User: The target is a hemerythrin-like domain-containing protein from Bacilli.

Target sequence: MSGPSLRRADSHSLIHEAALEEARELTELLERSLCRGERDKAQGIAWIAVEHWESRTLQHAQSEEEGLYLEAVELKPQLRDVITALTRDHNLMRELAAEIKERLERGEMDEQVLQRFQALILIDQIHNRDEEEMVEKELEERRHGAVSGPKVDGPAAG

Starting nanobody, numbered sequentially rather than by an antibody scheme: EVQVVESGGGLVQPGGSLRLSCAASGFTVGFSSVSIAWYRQAPGNQHERVAIILPFGSAYYRDSVKGRFTISRDNAKNTGYLQMNSLKSEDTAVYYCATNNLLRGGGLTFEFYWGQGTQVTVSS

Predicted structure:
Amino acid sequence: MSGPSLRRADSHSLIHEAALEEARELTELLERSLCRGERDKAQGIAWIAVEHWESRTLQHAQSEEEGLYLEAVELKPQLRDVITALTRDHNLMRELAAEIKERLERGEMDEQVLQRFQALILIDQIHNRDEEEMVEKELEERRHGAVSGPKVDGPAAG
Amino acid sequence: EVQVVESGGGLVQPGGSLRLSCAASGFTVGFSSVSIAWYRQAPGNQHERVAIILPFGSAYYRDSVKGRFTISRDNAKNTGYLQMNSLKSEDTAVYYCATNNLLRGGGLTFEFYWGQGTQVTVSS
Repeated sequence: MSGPSLRRADSHSLIHEAALEEARELTELLERSLCRGERDKAQGIAWIAVEHWESRTLQHAQSEEEGLYLEAVELKPQLRDVITALTRDHNLMRELAAEIKERLERGEMDEQVLQRFQALILIDQIHNRDEEEMVEKELEERRHGAVSGPKVDGPAAG
Repeated sequence: EVQVVESGGGLVQPGGSLRLSCAASGFTVGFSSVSIAWYRQAPGNQHERVAIILPFGSAYYRDSVKGRFTISRDNAKNTGYLQMNSLKSEDTAVYYCATNNLLRGGGLTFEFYWGQGTQVTVSS
């Protein structure tokens, strides 16, 4: 049951913060360009930010749904509700990214686009914290010391 | 110094084809990290983006040109292309290549450069 795929998922969690920091910086650049009325520049930044989200965070999200999440529920069925909630976070982010692309394809580059990037950042921040605390730590504890009997240090710490 | 030079414009009849080229040089990062966009501007109008190709190769088009225009890139030659087929009179415009460059190091910096444009005229 324990295997390299669970450890690879833990490594990907450590990388999440680098991707999120770049998304914050891109969004700050976007905001500044909008404030200066530089619409063509802002549109270019927004397309790069969408690619960042789709190629990094959302690609990783798909891999988690196909691997880590399935393994987590198989190992600990009581994680099913948490995994459902984490998957909904991914779907919200997919929806926001798709709305941004639709607006950009129509030539729209305004505060509504910026707002959606800011929402992506907040959702991903909360999602990454919950995933680490509620799933990854729980699976680490199962792999290292799963013995019958109560364990009082569950993943509830934030 | 970044330089962007468009070429390949000209006079063509409706239904004809042209291929525009965008030769770029002088970037501090490799060309493969640059996004390439084509914009156009007809007299009396604001310029509009017709196509963009991102560093990973994803391409997006304005609805009015989907299926007729194809954006591509040759990273070995530092060149972007816009293949324009089934041209219509409303495609008449000056076409500009724009490059979008993201610099990393001590924070993110975004660079945006235009060429001088190439005229495309579609008329009988």

Advisor: All structures and binding outcomes here are predictions from modeled complexes, not measurements.

User: Is binding lower or higher with tryptophan in place of the binder's Ile52 and phenylalanine in place of Leu102?

Advisor: Lower, by prediction. Ile52 in CDR2 rests on target Trp47, and Leu102 in CDR3 on target Leu26 and Ile48. The variant has no reliable pose; larger rings may crowd these hydrophobic contacts, but neither edit is isolated.

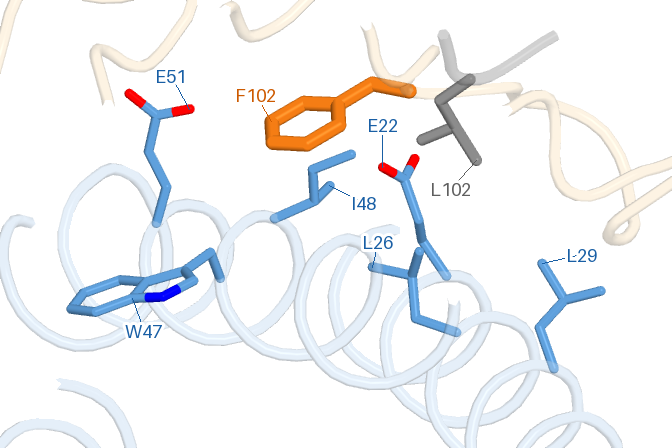
Phenylalanine (orange) in place of Leu102 (gray), overlaid on the baseline pose, with target residues including Leu26 and Ile48 in blue. Throughout, dashed lines are the polar contacts of just the one model drawn; the text goes by what most predictions agree on, which may be fewer bonds.

User: What do arginine in place of Phe56 and lysine in place of Arg104 do to affinity?

Advisor: They leave predicted affinity about the same, so the baseline stays. Arginine keeps this CDR2 position's backbone hydrogen bond to target Glu51 and its packing against Glu51 and Ser55. In CDR3, lysine, also positive, preserves the salt bridge to target Glu22.

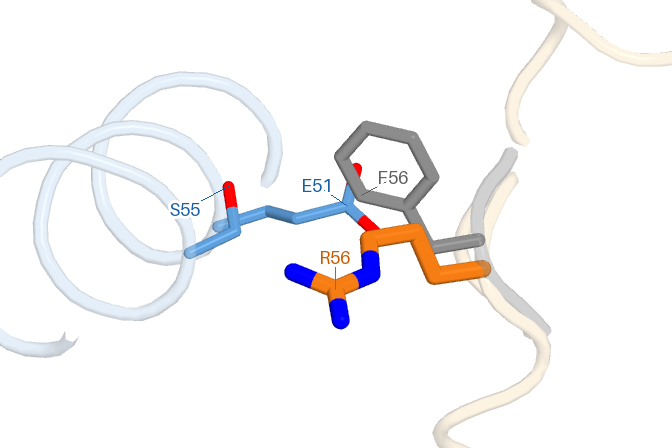
Arginine in place of Phe56, with target Glu51 and Ser55.

User: Would threonine in place of Tyr60 and valine in place of Thr109 hurt binding?

Advisor: Yes, they're predicted to hurt. Tyr60 in CDR2 lies against target Trp47, Lys101 and Glu105, while Thr109 has no steady partner. The variant cannot be placed confidently, but losing the broad aromatic ring seems the likelier cause.

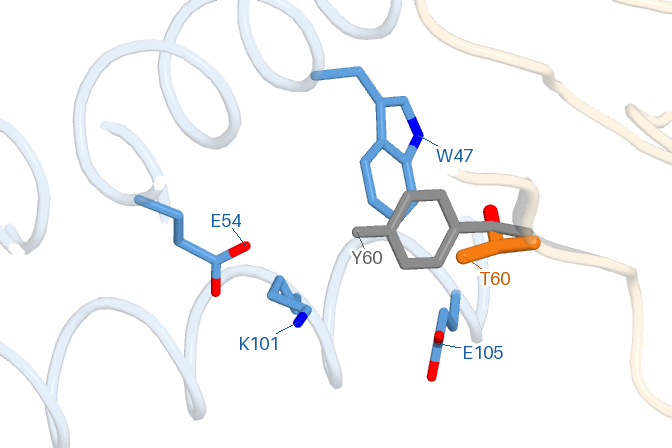
Threonine in place of Tyr60, overlaid on the baseline pose, with target Trp47, Lys101 and Glu105.

User: Is the version with threonine in place of Phe56 and serine in place of Arg104 better than the baseline?

Advisor: No, it's a poorer binder in the model, with an uncertain pose. Short, neutral serine cannot form the salt bridge to target Glu22 that arginine and lysine make, which may matter, though threonine could contribute.

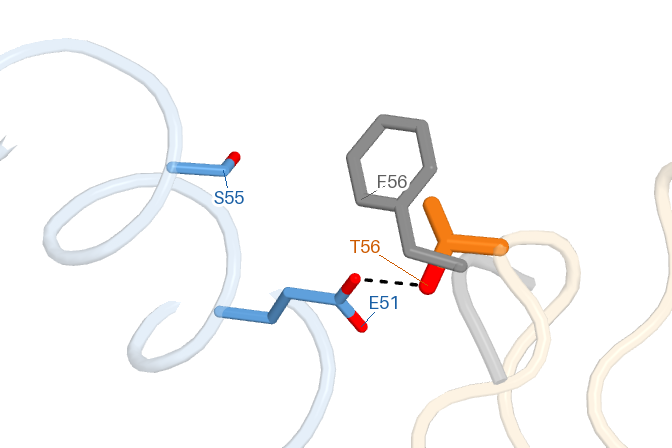
Threonine in place of Phe56, with target Glu51 and Ser55.

User: Does glutamate in place of Asn100 compromise recognition?

Advisor: Yes, predicted recognition suffers. Asn100 in CDR3 only grazes target Gly44. A new negative charge near target Asp40 might be unwelcome in this baseline, but without a dependable pose that is conjecture.

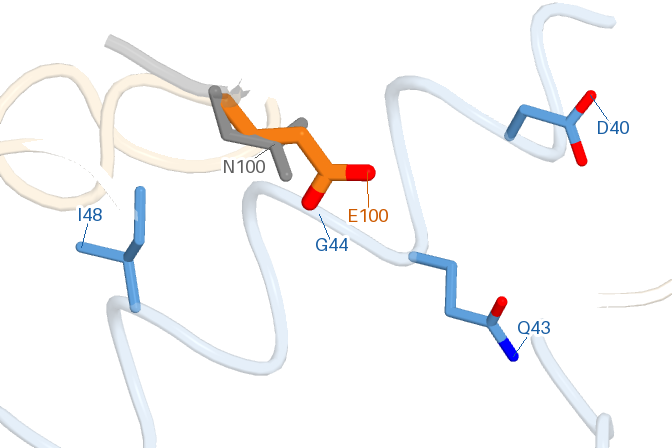
Glutamate in place of Asn100, overlaid on the baseline pose, with target Asp40 and Gly44.

User: Is binding lower or higher with methionine in place of Phe112?

Advisor: Much higher, by prediction, and this becomes the baseline. Both side chains at this CDR3 position meet target Asp40 and Lys41, so the contacts don't explain the gain. Flexible methionine may fit against them more easily than a rigid ring.

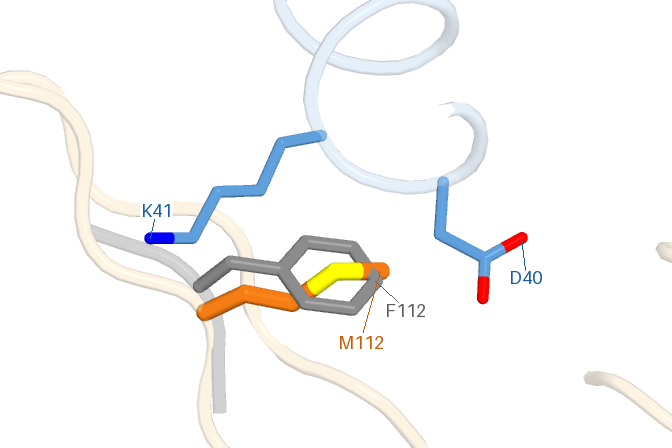
Methionine in place of Phe112, with target Asp40 and Lys41.

User: What do serine in place of Phe56 and valine in place of Asn101 do to affinity?

Advisor: They raise predicted affinity, and both carry forward. Ser56 gives up the ring's packing but hydrogen-bonds to target Glu51; position 101 has no steady contact either way. Elsewhere, binder Leu108 gains target Leu29. Target Glu105 loses binder Tyr60 but forms a backbone hydrogen bond with binder Asp63, despite their like charges. Neither edit can take sole credit.

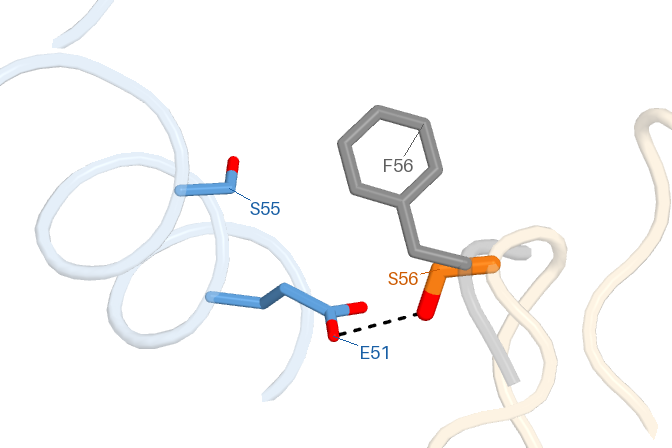
Serine in place of Phe56, with target Glu51 and Ser55.

User: Would tyrosines in place of Ser58 and Thr109 hurt binding?

Advisor: Yes, they're predicted to hurt badly. Ser58 in CDR2 hydrogen-bonds to target Glu51, whereas tyrosine finds no lasting partner. Position 109 just brushes target Leu29 either way, so losing the small, well-placed hydroxyl is the likelier problem.

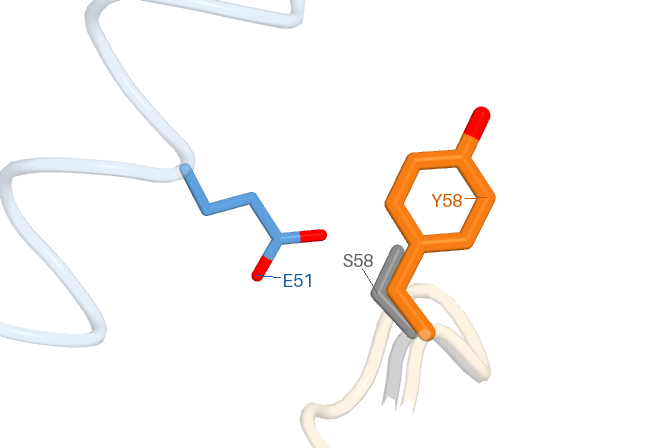
Tyrosine in place of Ser58, with target Glu51.

User: Is the version with arginine in place of Leu54 and asparagine in place of Arg104 a better binder?

Advisor: No, it's predicted to be far poorer, with no trustworthy pose. Leu54 in CDR2 sits against target Trp47 and Glu51, and Arg104 now pairs with target Glu25. Putting charge into a packed site while removing a salt bridge could cost on both counts.

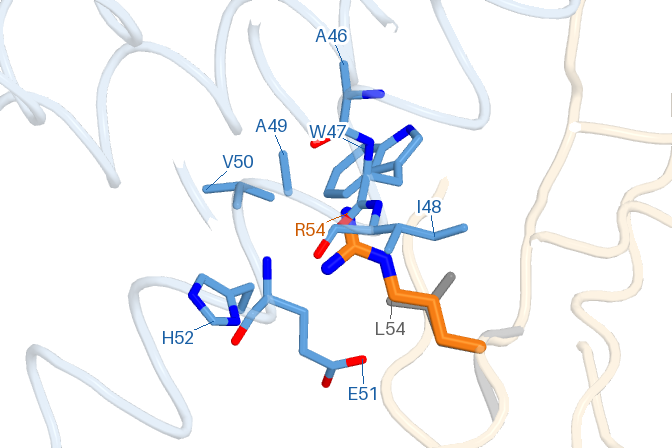
Arginine in place of Leu54, overlaid on the baseline pose, with target Trp47, Ile48 and Glu51.

User: Does aspartate in place of Ser33 compromise recognition?

Advisor: No, modeled recognition is essentially unaffected, and the baseline stays. Neither residue at this CDR1 position steadily touches the target. Binder Phe110 gains a backbone hydrogen bond to target Lys41, without evident benefit.

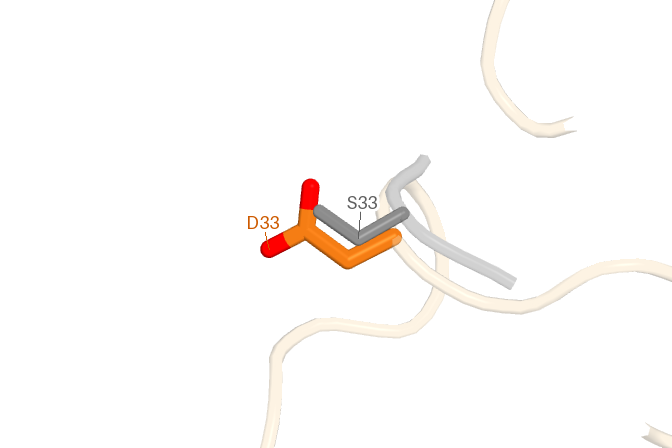
Aspartate in place of Ser33, with no target residue close enough to draw.

User: Is binding lower or higher with aspartate in place of Ser35 and arginine in place of Ser58?

Advisor: Lower, the model predicts. Position 35 in CDR1 skims target Ile48 either way. Arg58 trades serine's hydrogen bond for salt bridges to target Glu51 and Glu54, but binder Leu54 loses target Trp47. The lost packing may outweigh the new charge pairs.

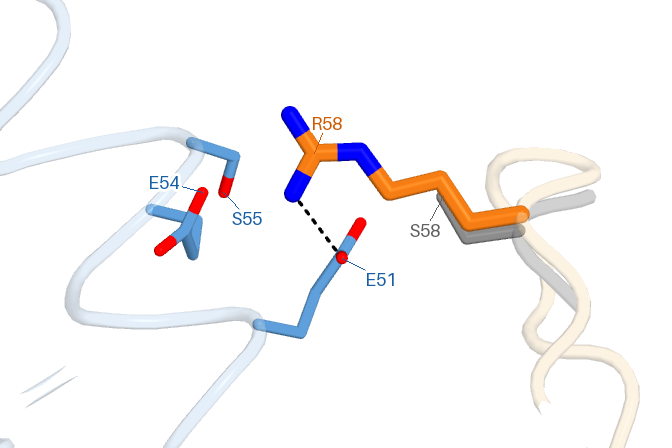
Arginine in place of Ser58, with target Glu51, Glu54 and Ser55.

User: What do isoleucine in place of Leu102 and arginine in place of Leu108 do to affinity?

Advisor: They reduce predicted affinity. Ile102 keeps target Ile48 but loses Leu26. Arg108, also in CDR3, bridges to target Glu22 and Glu25 while giving up Leu26 and Leu29. As in the previous round, salt bridges seem a poor trade for hydrophobic contact.

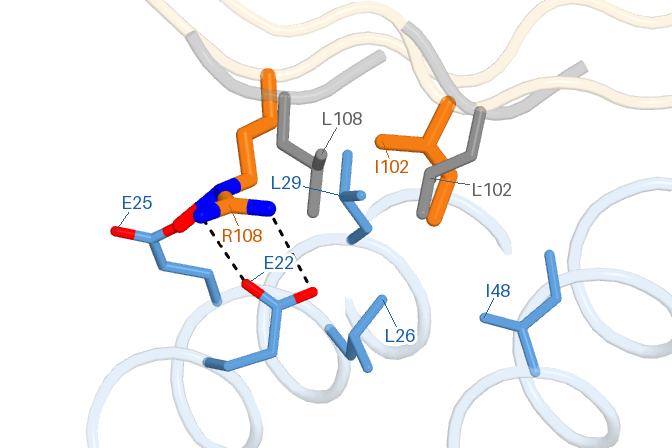
Arginine in place of Leu108 and isoleucine in place of Leu102, with target Glu22, Glu25, Leu26, Leu29 and Ile48.

User: Would valine in place of Tyr60 hurt binding?

Advisor: Yes, it's expected to hurt. Valine still touches target Trp47 but no longer reaches Lys101. Binder Ile52 also loses Trp47, and binder Asp63 its backbone bond to target Glu105, suggesting that the large ring supports neighboring contacts.

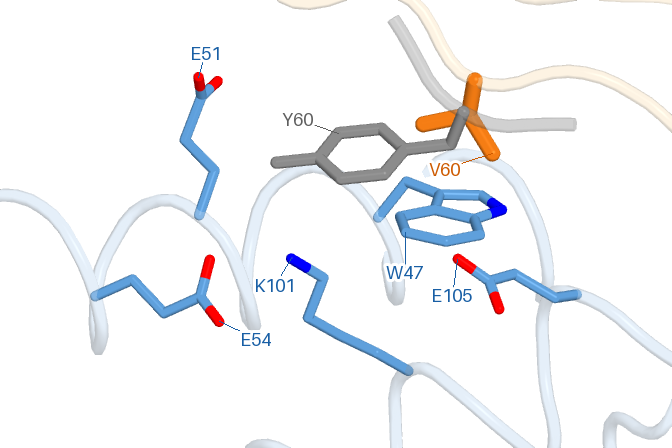
Valine in place of Tyr60, with target Trp47, Lys101 and Glu105.

User: Is the version with leucine in place of Ile52 and arginine in place of Ser58 better than the baseline?

Advisor: No, it's a far poorer binder by prediction. Leu52 retains target Trp47, while Arg58 exchanges the bond to target Glu51 for a salt bridge with Glu54. Binder Leu54 loses Trp47 in both rounds containing Arg58, so the long side chain may disturb CDR2 packing.

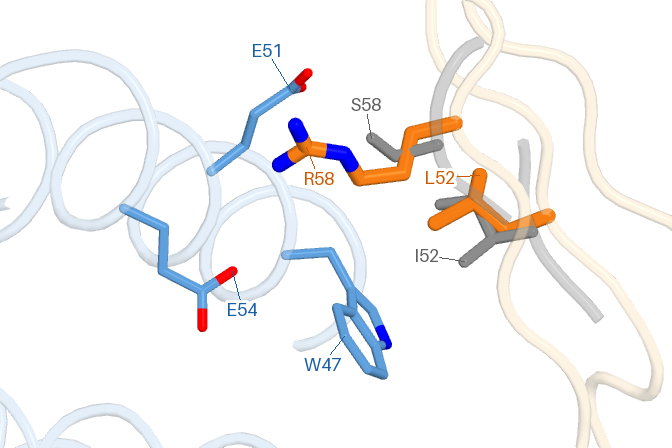
Arginine in place of Ser58 and leucine in place of Ile52, with target Trp47, Glu51 and Glu54.

User: Do isoleucine in place of Leu54 and asparagine in place of Ser56 compromise recognition?

Advisor: Yes, computed recognition is compromised. Asn56 keeps a hydrogen bond to target Glu51, and binder Phe110 gains a backbone bond to target Lys41, but Ile54 loses target Trp47. Branching nearer the backbone may suit that ring less well.

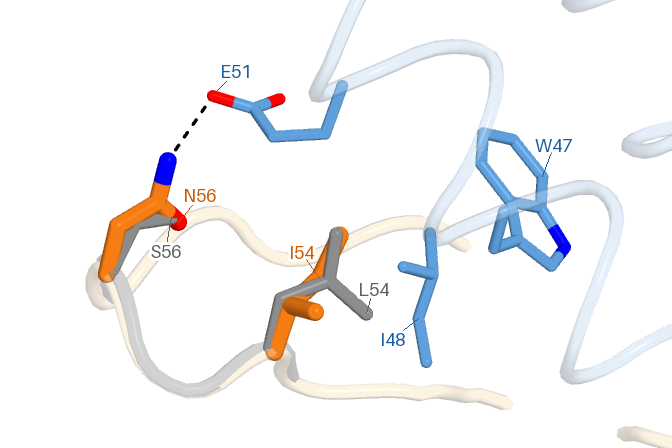
Isoleucine in place of Leu54 and asparagine in place of Ser56, with target Trp47, Ile48 and Glu51.

User: Is binding lower or higher with arginine in place of Ser56?

Advisor: Neither; predicted binding is essentially the same, so serine stays. Arginine bonds to target Glu51 through its backbone, packs there, and adds packing and a hydrogen bond with target Ser55. Binder Asp63 loses its backbone bond to target Glu105, perhaps offsetting this.

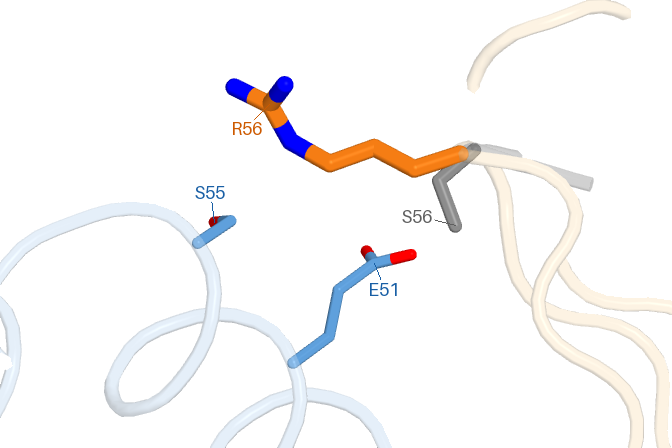
Arginine in place of Ser56, with target Glu51 and Ser55.

User: What do histidine in place of Tyr61 and tyrosine in place of Leu102 do to affinity?

Advisor: They reduce modeled affinity. Position 61 in CDR2 hardly meets target Glu105 either way. Tyr102 keeps target Leu26 but loses Ile48, so a bulky, polar-tipped ring may fit this hydrophobic patch poorly.

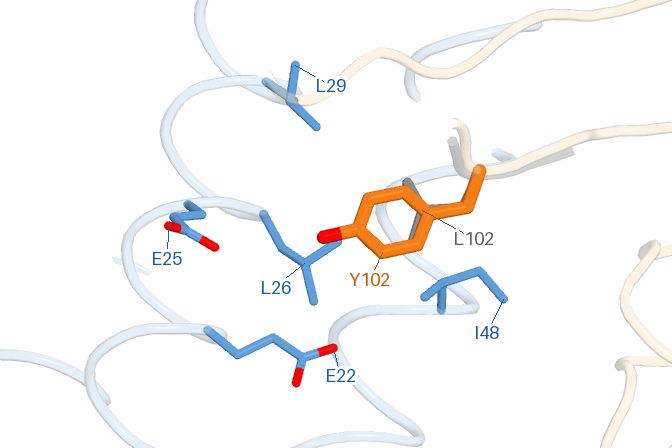
Tyrosine in place of Leu102, with target Leu26 and Ile48.

User: Would glutamate in place of Asn100 and valine in place of Phe110 hurt binding?

Advisor: No, they're predicted to help, and both join the baseline. Val110 keeps target Lys41 and Ile45, gains Leu29, and releases Gly44 and Ile48. Glu100 settles against target Lys41 and Gly44, where asparagine had no steady contact. Binder Tyr39 gains a hydrogen bond to target Asp40's backbone and binder Leu54 reaches target Ile48, though binder Leu102 loses target Leu26. Glutamate alone is unfavorable in the starting design, so smaller valine may make room for it, but the baseline also differs and valine is never tried alone.

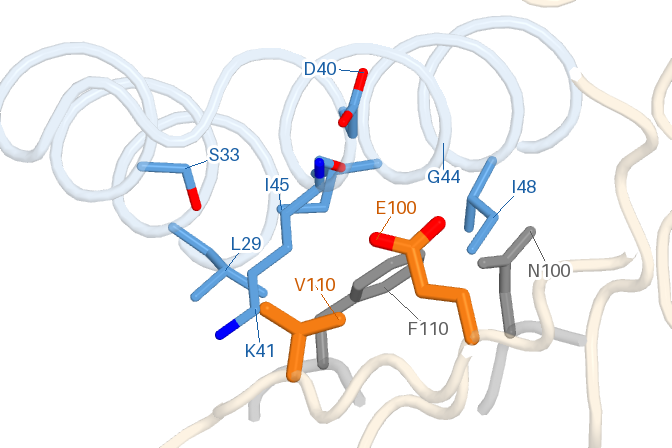
Valine in place of Phe110 and glutamate in place of Asn100, with target Leu29, Lys41, Gly44 and Ile45.

User: Which design is best overall?

Advisor: This last one, carrying Ser56, Glu100, Val101, Val110 and Met112, is predicted to bind far better than the start and has a confidently modeled interface.

Final sequence: EVQVVESGGGLVQPGGSLRLSCAASGFTVGFSSVSIAWYRQAPGNQHERVAIILPSGSAYYRDSVKGRFTISRDNAKNTGYLQMNSLKSEDTAVYYCATEVLLRGGGLTVEMYWGQGTQVTVSS

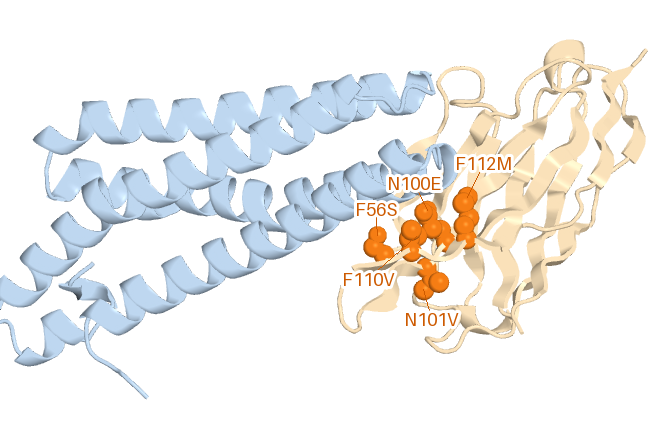
The final complex, with the target pale blue, the binder pale orange and side chains that differ from the start as orange spheres.

User: What does this target want from a binder?

Advisor: The predictions favor hydrophobic cover on its helices: binder Ile52, Leu54 and a large aromatic at 60 on target Trp47, and aliphatic residues at 102, 108 and 110 across target Leu26, Leu29, Ile45 and Ile48. Methionine at 112, against target Asp40 and Lys41, is the clearest single gain.

Around that core, they favor small, polar Ser58 facing target Glu51 and probably a positive residue at 104 for target Glu22 and Glu25. Binder positions 33 and 56 appear more tolerant, while Glu100 depends on its surroundings. They argue against bulky residues at 58, rings at 102, shrinking Tyr60, and adding salt bridges at the expense of hydrophobic packing.